User: Which surface does this nanobody cover on its target, a RusA family crossover junction endodeoxyribonuclease from Alphaproteobacteria?

Target: MDRRVTFIIPGAPFAKQRARSGFNKRLGRAITFNAPANEKFEGTVGSIAAGLFSAPLDGPVSVTVEAVFCPAPSWSKKRRAEAMGQPHTQKPDGDNLLKAIKDGLNRIAWSDDAQVSDSRVMKRWGERAETRVTVERIMQ

Starting nanobody: QLQLVESGGGLVQAGGSLRLSCTASGSTASMGWFRQGPGKEREFVAVIFTADGTTYYVDSVKGRFTISRDNAKNTLYLQMNSLKSEDTAVYYCAARRSLGSRTFYWGKGTRVTVSS

Predicted complex (target, then binder):
């Protein structure tokens, strides 16, 4: 069994969006449901990751998320050059980035989020927008 | 029970092209390709989402491979151009019926061999 799996989600890093509320006429009451963007992103994560895990990992798991943001085209050359490799300090918040990845990996990389005993999210500027994910079984 | 049947694999010289097909027996939310090279772990290749046609590729095949889908025929394609020896693998079709599902359906695979 592979202890460590690393993969890349292409595109702008995605932060978990709030649940939506609606009224269900058949039930006669308010309900909550997952925002459509969350479902698509979670499906993207799952579609990339599922073949990398033959079964959910057993035991404690470490997850590391490195979100790389690409500066807007309107940035000056000087501002862009100074930002490369530096911490990203704007929205979205790191915990929402981490949550989106964990929700996409739930029951693919692990059976229950409670198994994730160690998690880290880092935000950085870079030339190509992407999210690098590392999942590792904690052996000790 | 979703069934996936791949075809189109074979022997091809480096620099050549192949087109893989995968026919699904029912509706899907996403379809994609994975591959497993000799002595290697299975890896993601490409995915297409049925509703909006969005695609994602592993970096090593970008610009060379094109994933597409014929909705009328329930058929997924992978056009593989500029093939390299490292593309040698068994290619597996995979699908999900809904984006919230944890269940992946897999084909039996089709072998692609790229000779120098």
């Amino acid at each position: 069994m592979d202890r460590r799996v690393t993969f890349i989600i292409p595109g702008a890093p995605f932060a978990k969006q709030r649940a939506r509320s609606g009224f269900n006429k058949r039930l006669g009451r308010a309900i909550t449901f997952n925002a459509p963007a969350n479902e698509k992103f979670e499906g993207t994560v799952g579609s990339i990751a599922a073949g990398l895990f033959s079964a959910p990992l057993d035991g404690p798991v470490s997850v590391t998320v490195e979100a790389v943001f690409c500066p807007a085209p309107s940035w000056s050359k000087k501002r862009r050059a100074e930002a490369m490799g530096q911490p990203h300090t704007q929205k979205p918040d790191g915990d929402n980035l981490l949550k989106a990845i964990k929700d996409g990996l739930n029951r693919i990389a692990w059976s229950d989020d409670a198994q994730v005993s160690d998690s880290r999210v880092m935000k950085r500027w870079g030339e190509r927008a992407e999210t690098r994910v590392t999942v590792e079984r904690i052996m000790q | 029970q979703l069934q996936l049947v791949e075809s189109g694999g074979g022997l091809v010289q480096a620099g050549g092209s192949l087109r893989l097909s995968c026919t699904a027996s029912g509706s899907t939310a996403s379809m994609g390709w994975f591959r497993q090279g000799p002595g290697k772990e299975r890896e993601f290749v490409a995915v297409i989402f049925t509703a909006d046609g969005t695609t994602y590729y592993v970096d090593s095949v970008k610009g060379r491979f094109t994933i597409s889908r014929d909705n009328a025929k329930n058929t997924l394609y992978l056009q593989m151009n500029s093939l390299k020896s490292e593309d040698t693998a068994v290619y597996y079709c995979a699908a999900r019926r809904s984006l919230g599902s944890r269940t992946f359906y897999w084909g039996k695979g089709t072998r692609v061999t790229v000779s120098s």

Expert: It lies along a helical stretch of the target, around K40 to G51, and reaches the target's loop residues R107 and R128. Numbering is sequential along each chain, with no antibody scheme. All structures and binding effects here are predictions, so experiments might show something different.

User: What happens with F to L at position 49 and R to Y at position 102?

Expert: The pair is predicted to boost binding and becomes the running best. In CDR2, F49 lies against target G43 and T44, whereas L49 meets target K40. In CDR3, Y102 keeps the contact with target R107, plausibly helping because it no longer puts two positive charges together. Neither substitution can take sole credit.

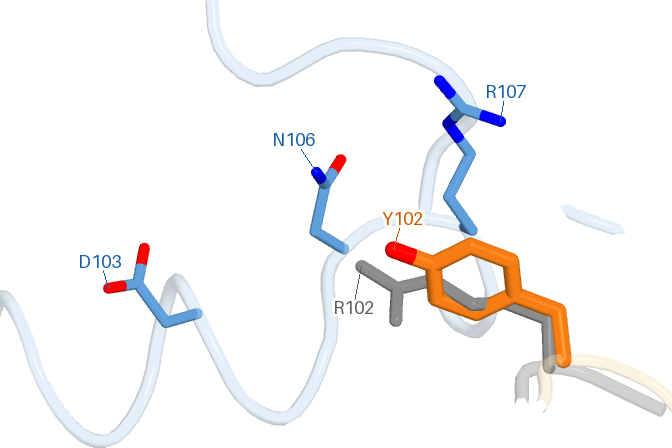
R to Y at position 102, with the old side chain gray, the new one orange, and target D103, N106 and R107 blue. Here and below, any dashes link polar atoms that lie close in one sampled model; the text goes by what most predictions agree on, which may be fewer bonds.

User: And T to G at position 54 with Y to H at position 56?

Expert: Computed binding goes down. Glycine removes CDR2's hydrogen bond from T54 to target K40. Just past that loop, H56 still touches target T44 but loses tyrosine's contact with target P10. Either loss could matter, and the running best stays.

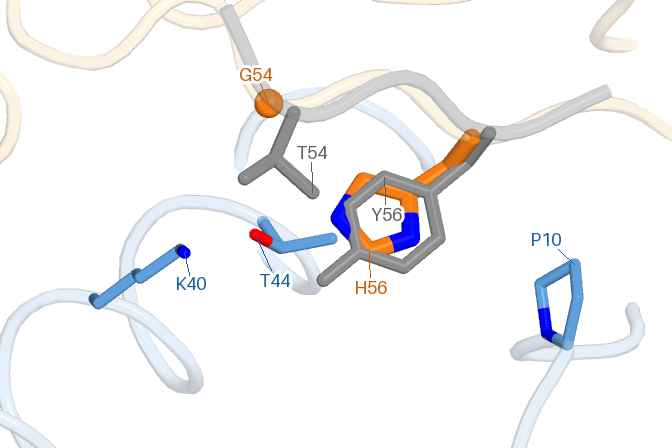
Y to H at position 56 and T to G at position 54, with target P10, K40 and T44.

User: What about L to F at position 49 and F to Q at position 104?

Expert: This variant is expected to hurt. F49 returns from target K40 to G43 and T44. In CDR3, Q104 keeps target A50 and hydrogen bonds to the S47 backbone, but gives up the ring's contacts with target G46 and I108. The two effects cannot be separated here.

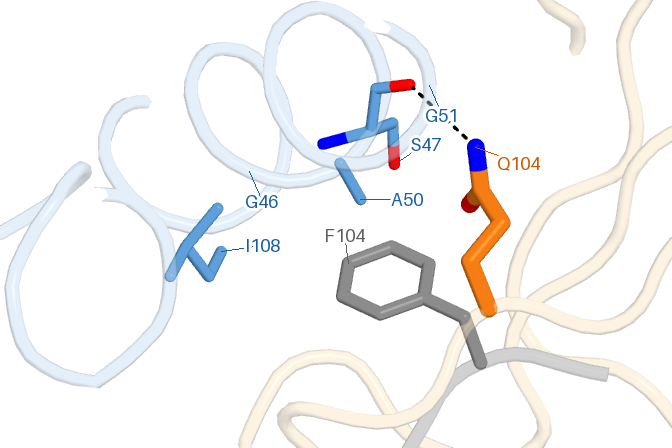
F to Q at position 104, with target G46, S47, A50 and I108.

User: How does S to G at position 30 fare with Y to H at position 56?

Expert: The predicted effect is strongly negative. In CDR1, glycine lacks the hydroxyl through which S30 bonds to target S47, while H56 retains target P10 and T44 this time. The lost bond or a more flexible CDR1 may contribute.

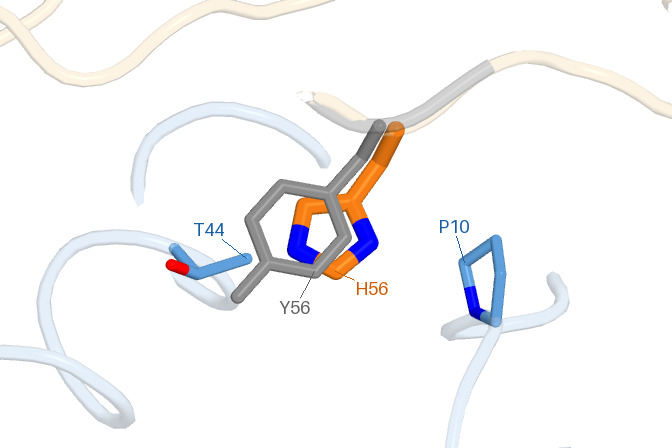
Y to H at position 56, beside target P10 and T44.

User: What comes of S to D at position 30 and R to I at position 96?

Expert: The modelled interface deteriorates sharply. In the running best, both binder residues hydrogen bond to target S47, and R96, in CDR3, also bonds to the target's G43 backbone. The variant cannot be placed reliably, so its contacts are unknown, though isoleucine's side chain cannot make such bonds.

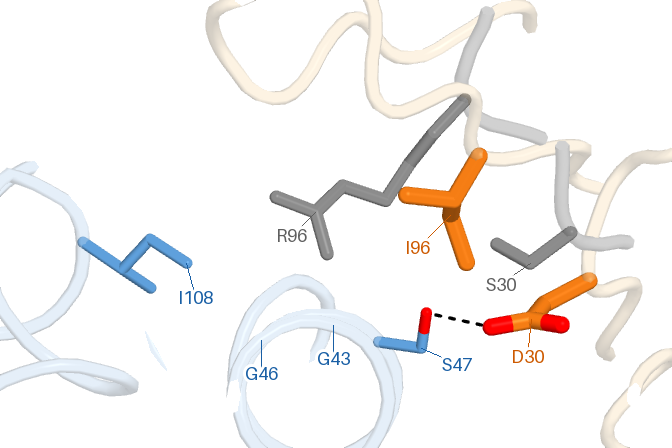
R to I at position 96 and S to D at position 30, with target G43, G46 and S47.

User: And S to L at position 30 with F to Q at position 104?

Expert: Computed binding goes up, and both substitutions join L49 and Y102 in the running best. L30 rests against target S47 in place of serine's hydrogen bond. Q104 trades the ring's broader packing for bonds to both the backbone and side chain of S47, still touching target A50. Binder R96 shifts its backbone bond from target G43 to G46. Since Q104 also appears in a losing variant, its value may depend on its neighbours.

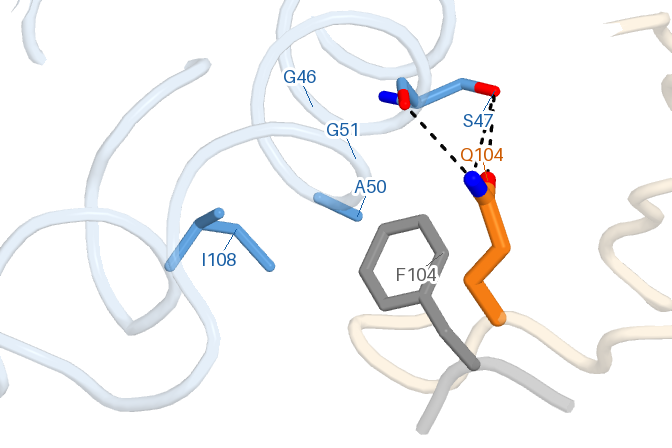
F to Q at position 104, among target G46, S47, A50 and G51.

User: What about L to N at position 30 and L to V at position 49?

Expert: They are predicted to diminish binding greatly. N30 replaces packing against target S47 with a hydrogen bond, and V49 still touches target K40. The contacts alone don't explain so large a drop, although leucine's nonpolar bulk may fit better at either site.

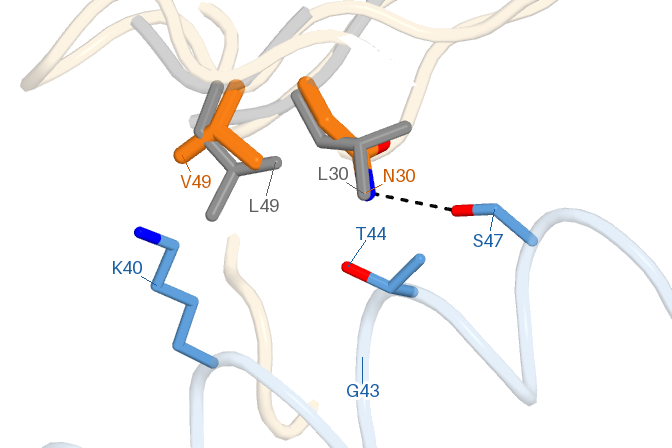
L to N at position 30 and L to V at position 49, with target K40, T44 and S47.

User: What does Y to H at position 56 do alongside R to S at position 96?

Expert: Computed binding goes down steeply, and no dependable arrangement emerges. In the running best, Y56 touches target T44 and R96 bonds to the target's G46 backbone. Serine is probably too short to match arginine's reach, but histidine may share the blame.

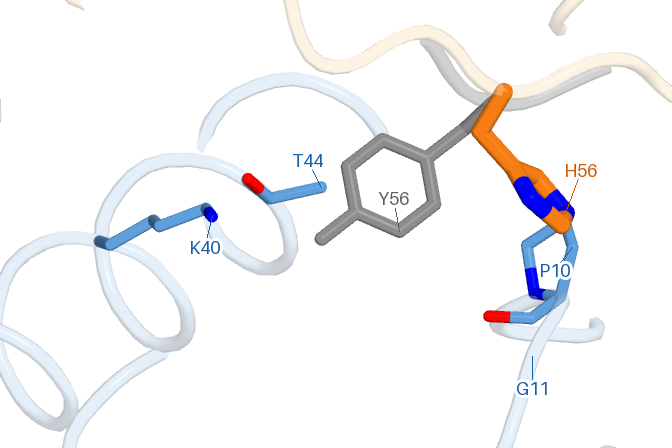
Y to H at position 56, overlaid on the earlier design's pose, with target P10, K40 and T44.

User: And L to V at position 30 with Q to L at position 104?

Expert: The pair is expected to hurt considerably. The shorter V30 only grazes target S47. L104 keeps target A50 but cannot form glutamine's hydrogen bonds to S47. Loosening the hold on that serine from two sides is a likely cause, despite a new bond to it from binder R96.

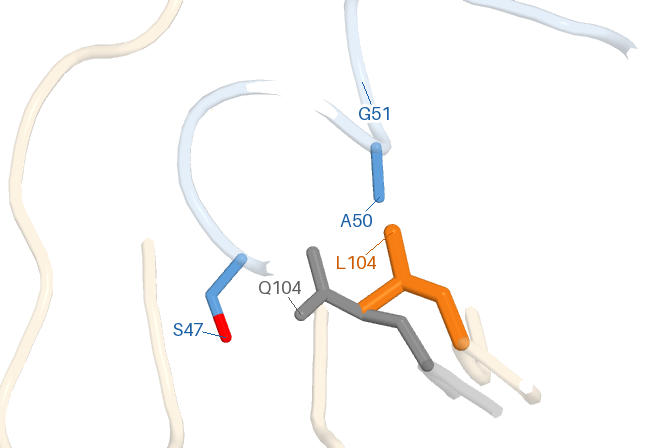
Q to L at position 104, with target S47, A50 and G51.

User: How about L to V at position 49 and L to V at position 99?

Expert: The predicted effect is negative. V49 stays against target K40, while in CDR3, V99 keeps only target E39 where leucine spans E39 and K40. Binder L30 also slips from target S47 to G43. The shorter side chains may seat the nanobody less well.

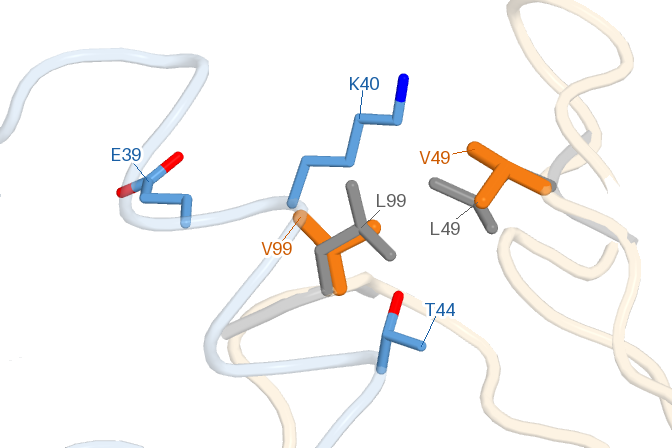
L to V at positions 99 and 49, with target E39, K40 and T44.

User: What happens with L to T at position 30 and R to H at position 96?

Expert: The modelled interface deteriorates badly. The original residues both lie against target S47, with R96 also bonding to the target backbone, but the variant's placement is too uncertain to assign contacts. Histidine, shorter and mostly neutral, may be a poor stand-in for arginine.

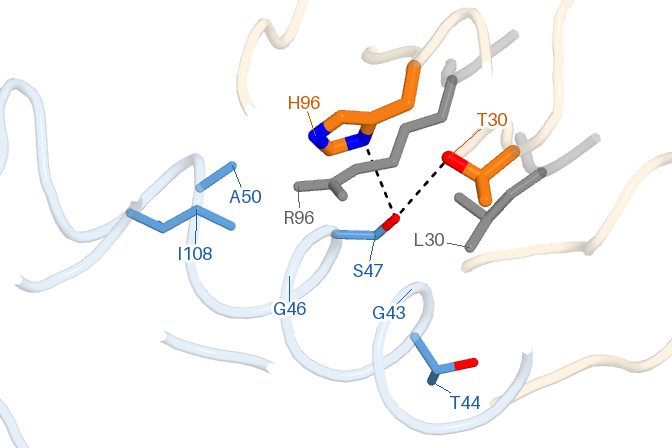
R to H at position 96 and L to T at position 30, with target G43, G46 and S47.

User: And R to N at position 96 with L to Y at position 99?

Expert: This is predicted to diminish binding severely, leaving no trustworthy pose. Asparagine is polar but may not reach the target's G46 backbone as arginine does. Tyrosine might also crowd leucine's place against target E39 and K40.

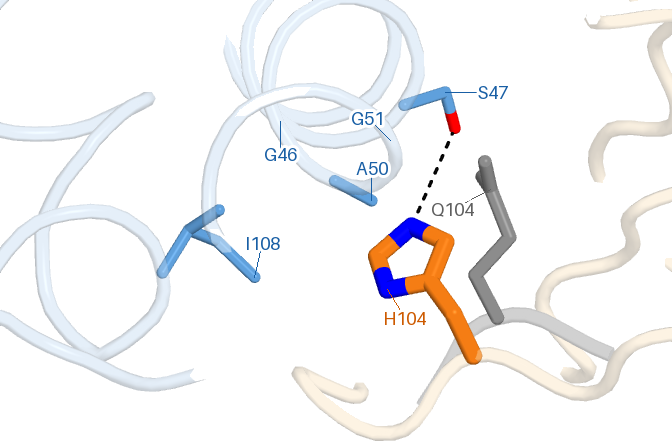
Q to H at position 104, with target G46, S47, A50 and I108.

User: Does that R to N and L to Y pairing have anything to add?

Expert: It gives no new contacts to read, so neither explanation can be confirmed.

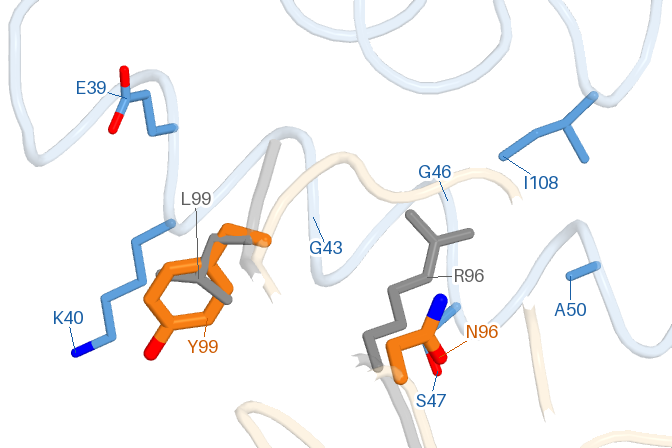
L to Y at position 99 and R to N at position 96, with target E39, K40, G46 and S47.

User: What about L to S at position 49 and Q to H at position 104?

Expert: The predicted effect is strongly negative. S49 loses leucine's contact with target K40. H104 still bonds to the side chain of target S47 but no longer to its backbone, so each substitution gives up something that may matter.

User: How do L to T at position 30 and G to K at position 100 fare?

Expert: Computed binding goes down. T30 adds a hydrogen bond to target S47, and K100 in CDR3 forms a salt bridge with target E39, which glycine only brushes. However, binder Q104 loses its bond to the S47 side chain, L99 leaves target K40, and binder E41 nears the like-charged target D2. These costs may outweigh the gains.

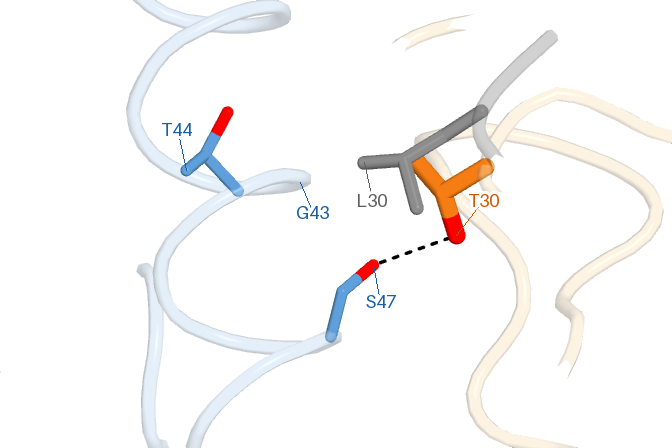
L to T at position 30, with target G43, T44 and S47.

User: And L to Q at position 99 with Y to W at position 102?

Expert: These are expected to hurt a great deal, and the complex is too uncertain to read. Glutamine puts a polar group where leucine lies against target E39 and K40, and tryptophan enlarges the ring beside target R107. Either could spoil the fit.

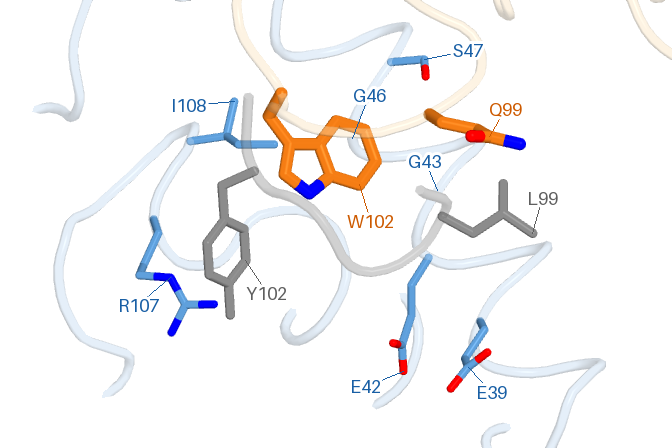
Y to W at position 102 and L to Q at position 99, with target E39, G43 and R107.

User: What comes of Y to R at position 102 and Q to R at position 104?

Expert: The modelled interface deteriorates markedly, with no reliable placement. Two positive charges replace the neutral partners of target R107 and S47. Repulsion from R107 is plausible, but the starting design accommodates R102, so R104 or the combination may be the larger problem.

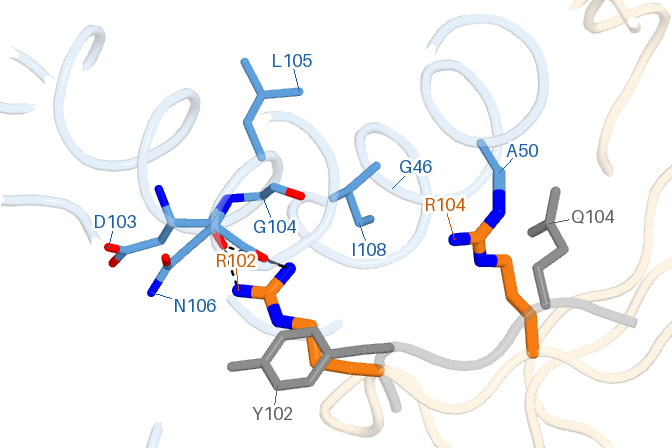
Q to R at position 104 and Y to R at position 102, with target A50, D103, N106 and I108.

User: How about L to F at position 49 and D to G at position 52?

Expert: The pair is predicted to diminish binding. F49 keeps the contact with target K40, but glycine removes CDR2's salt bridge to that lysine, a plausible cost. Binder L30 also loses touch with target S47.

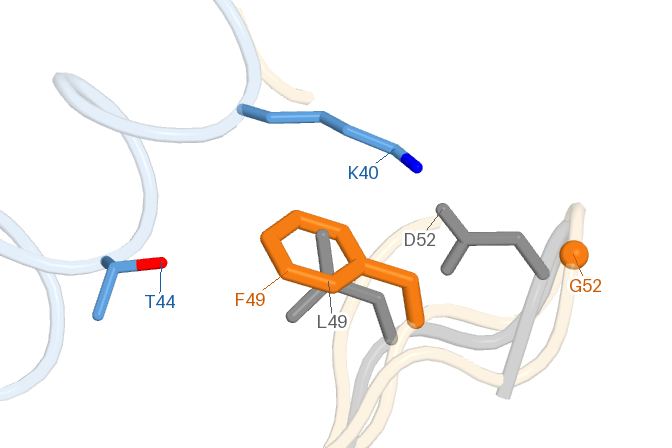
L to F at position 49 and D to G at position 52, with target K40 and T44.

User: Which design comes out best overall?

Expert: The one carrying S to L at position 30, F to L at position 49, R to Y at position 102 and F to Q at position 104. Its computed binding goes up greatly from the start, and its interface is predicted with confidence.

Final nanobody: QLQLVESGGGLVQAGGSLRLSCTASGSTALMGWFRQGPGKEREFVAVILTADGTTYYVDSVKGRFTISRDNAKNTLYLQMNSLKSEDTAVYYCAARRSLGSYTQYWGKGTRVTVSS

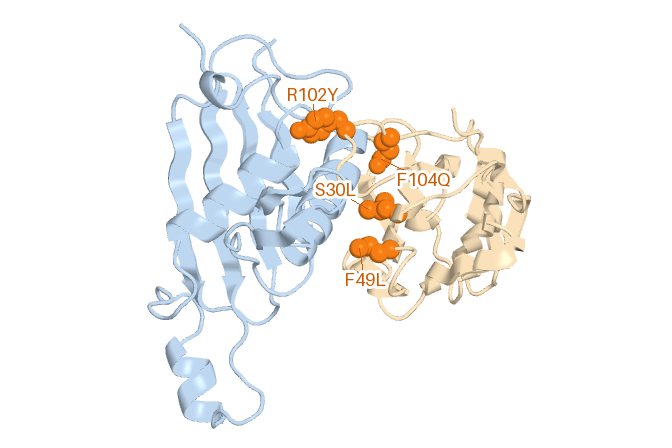
The whole final complex, with the target pale blue, the binder pale orange and the changed side chains as orange spheres.

User: What does this target want from a binder?

Expert: The predictions favor surrounding target S47 with a leucine at binder position 30, a hydrogen-bonding glutamine at 104 and a long arginine at 96 that reaches the helix backbone. Around target E39 and K40, they favor binder leucines at 49 and 99 plus an acidic D52, and beside target R107, a neutral tyrosine at 102. Binder Y56 covers target T44. The binder's framework aromatics F34, F44 and W106 and its D59 salt bridge to target R128 also sit in the interface, though no variant probes them.

The predictions argue against replacing binder R96, shortening the leucines, swapping polar contacts for glycine, or placing arginines at both 102 and 104. Because substitutions come in pairs, each preference remains an inference.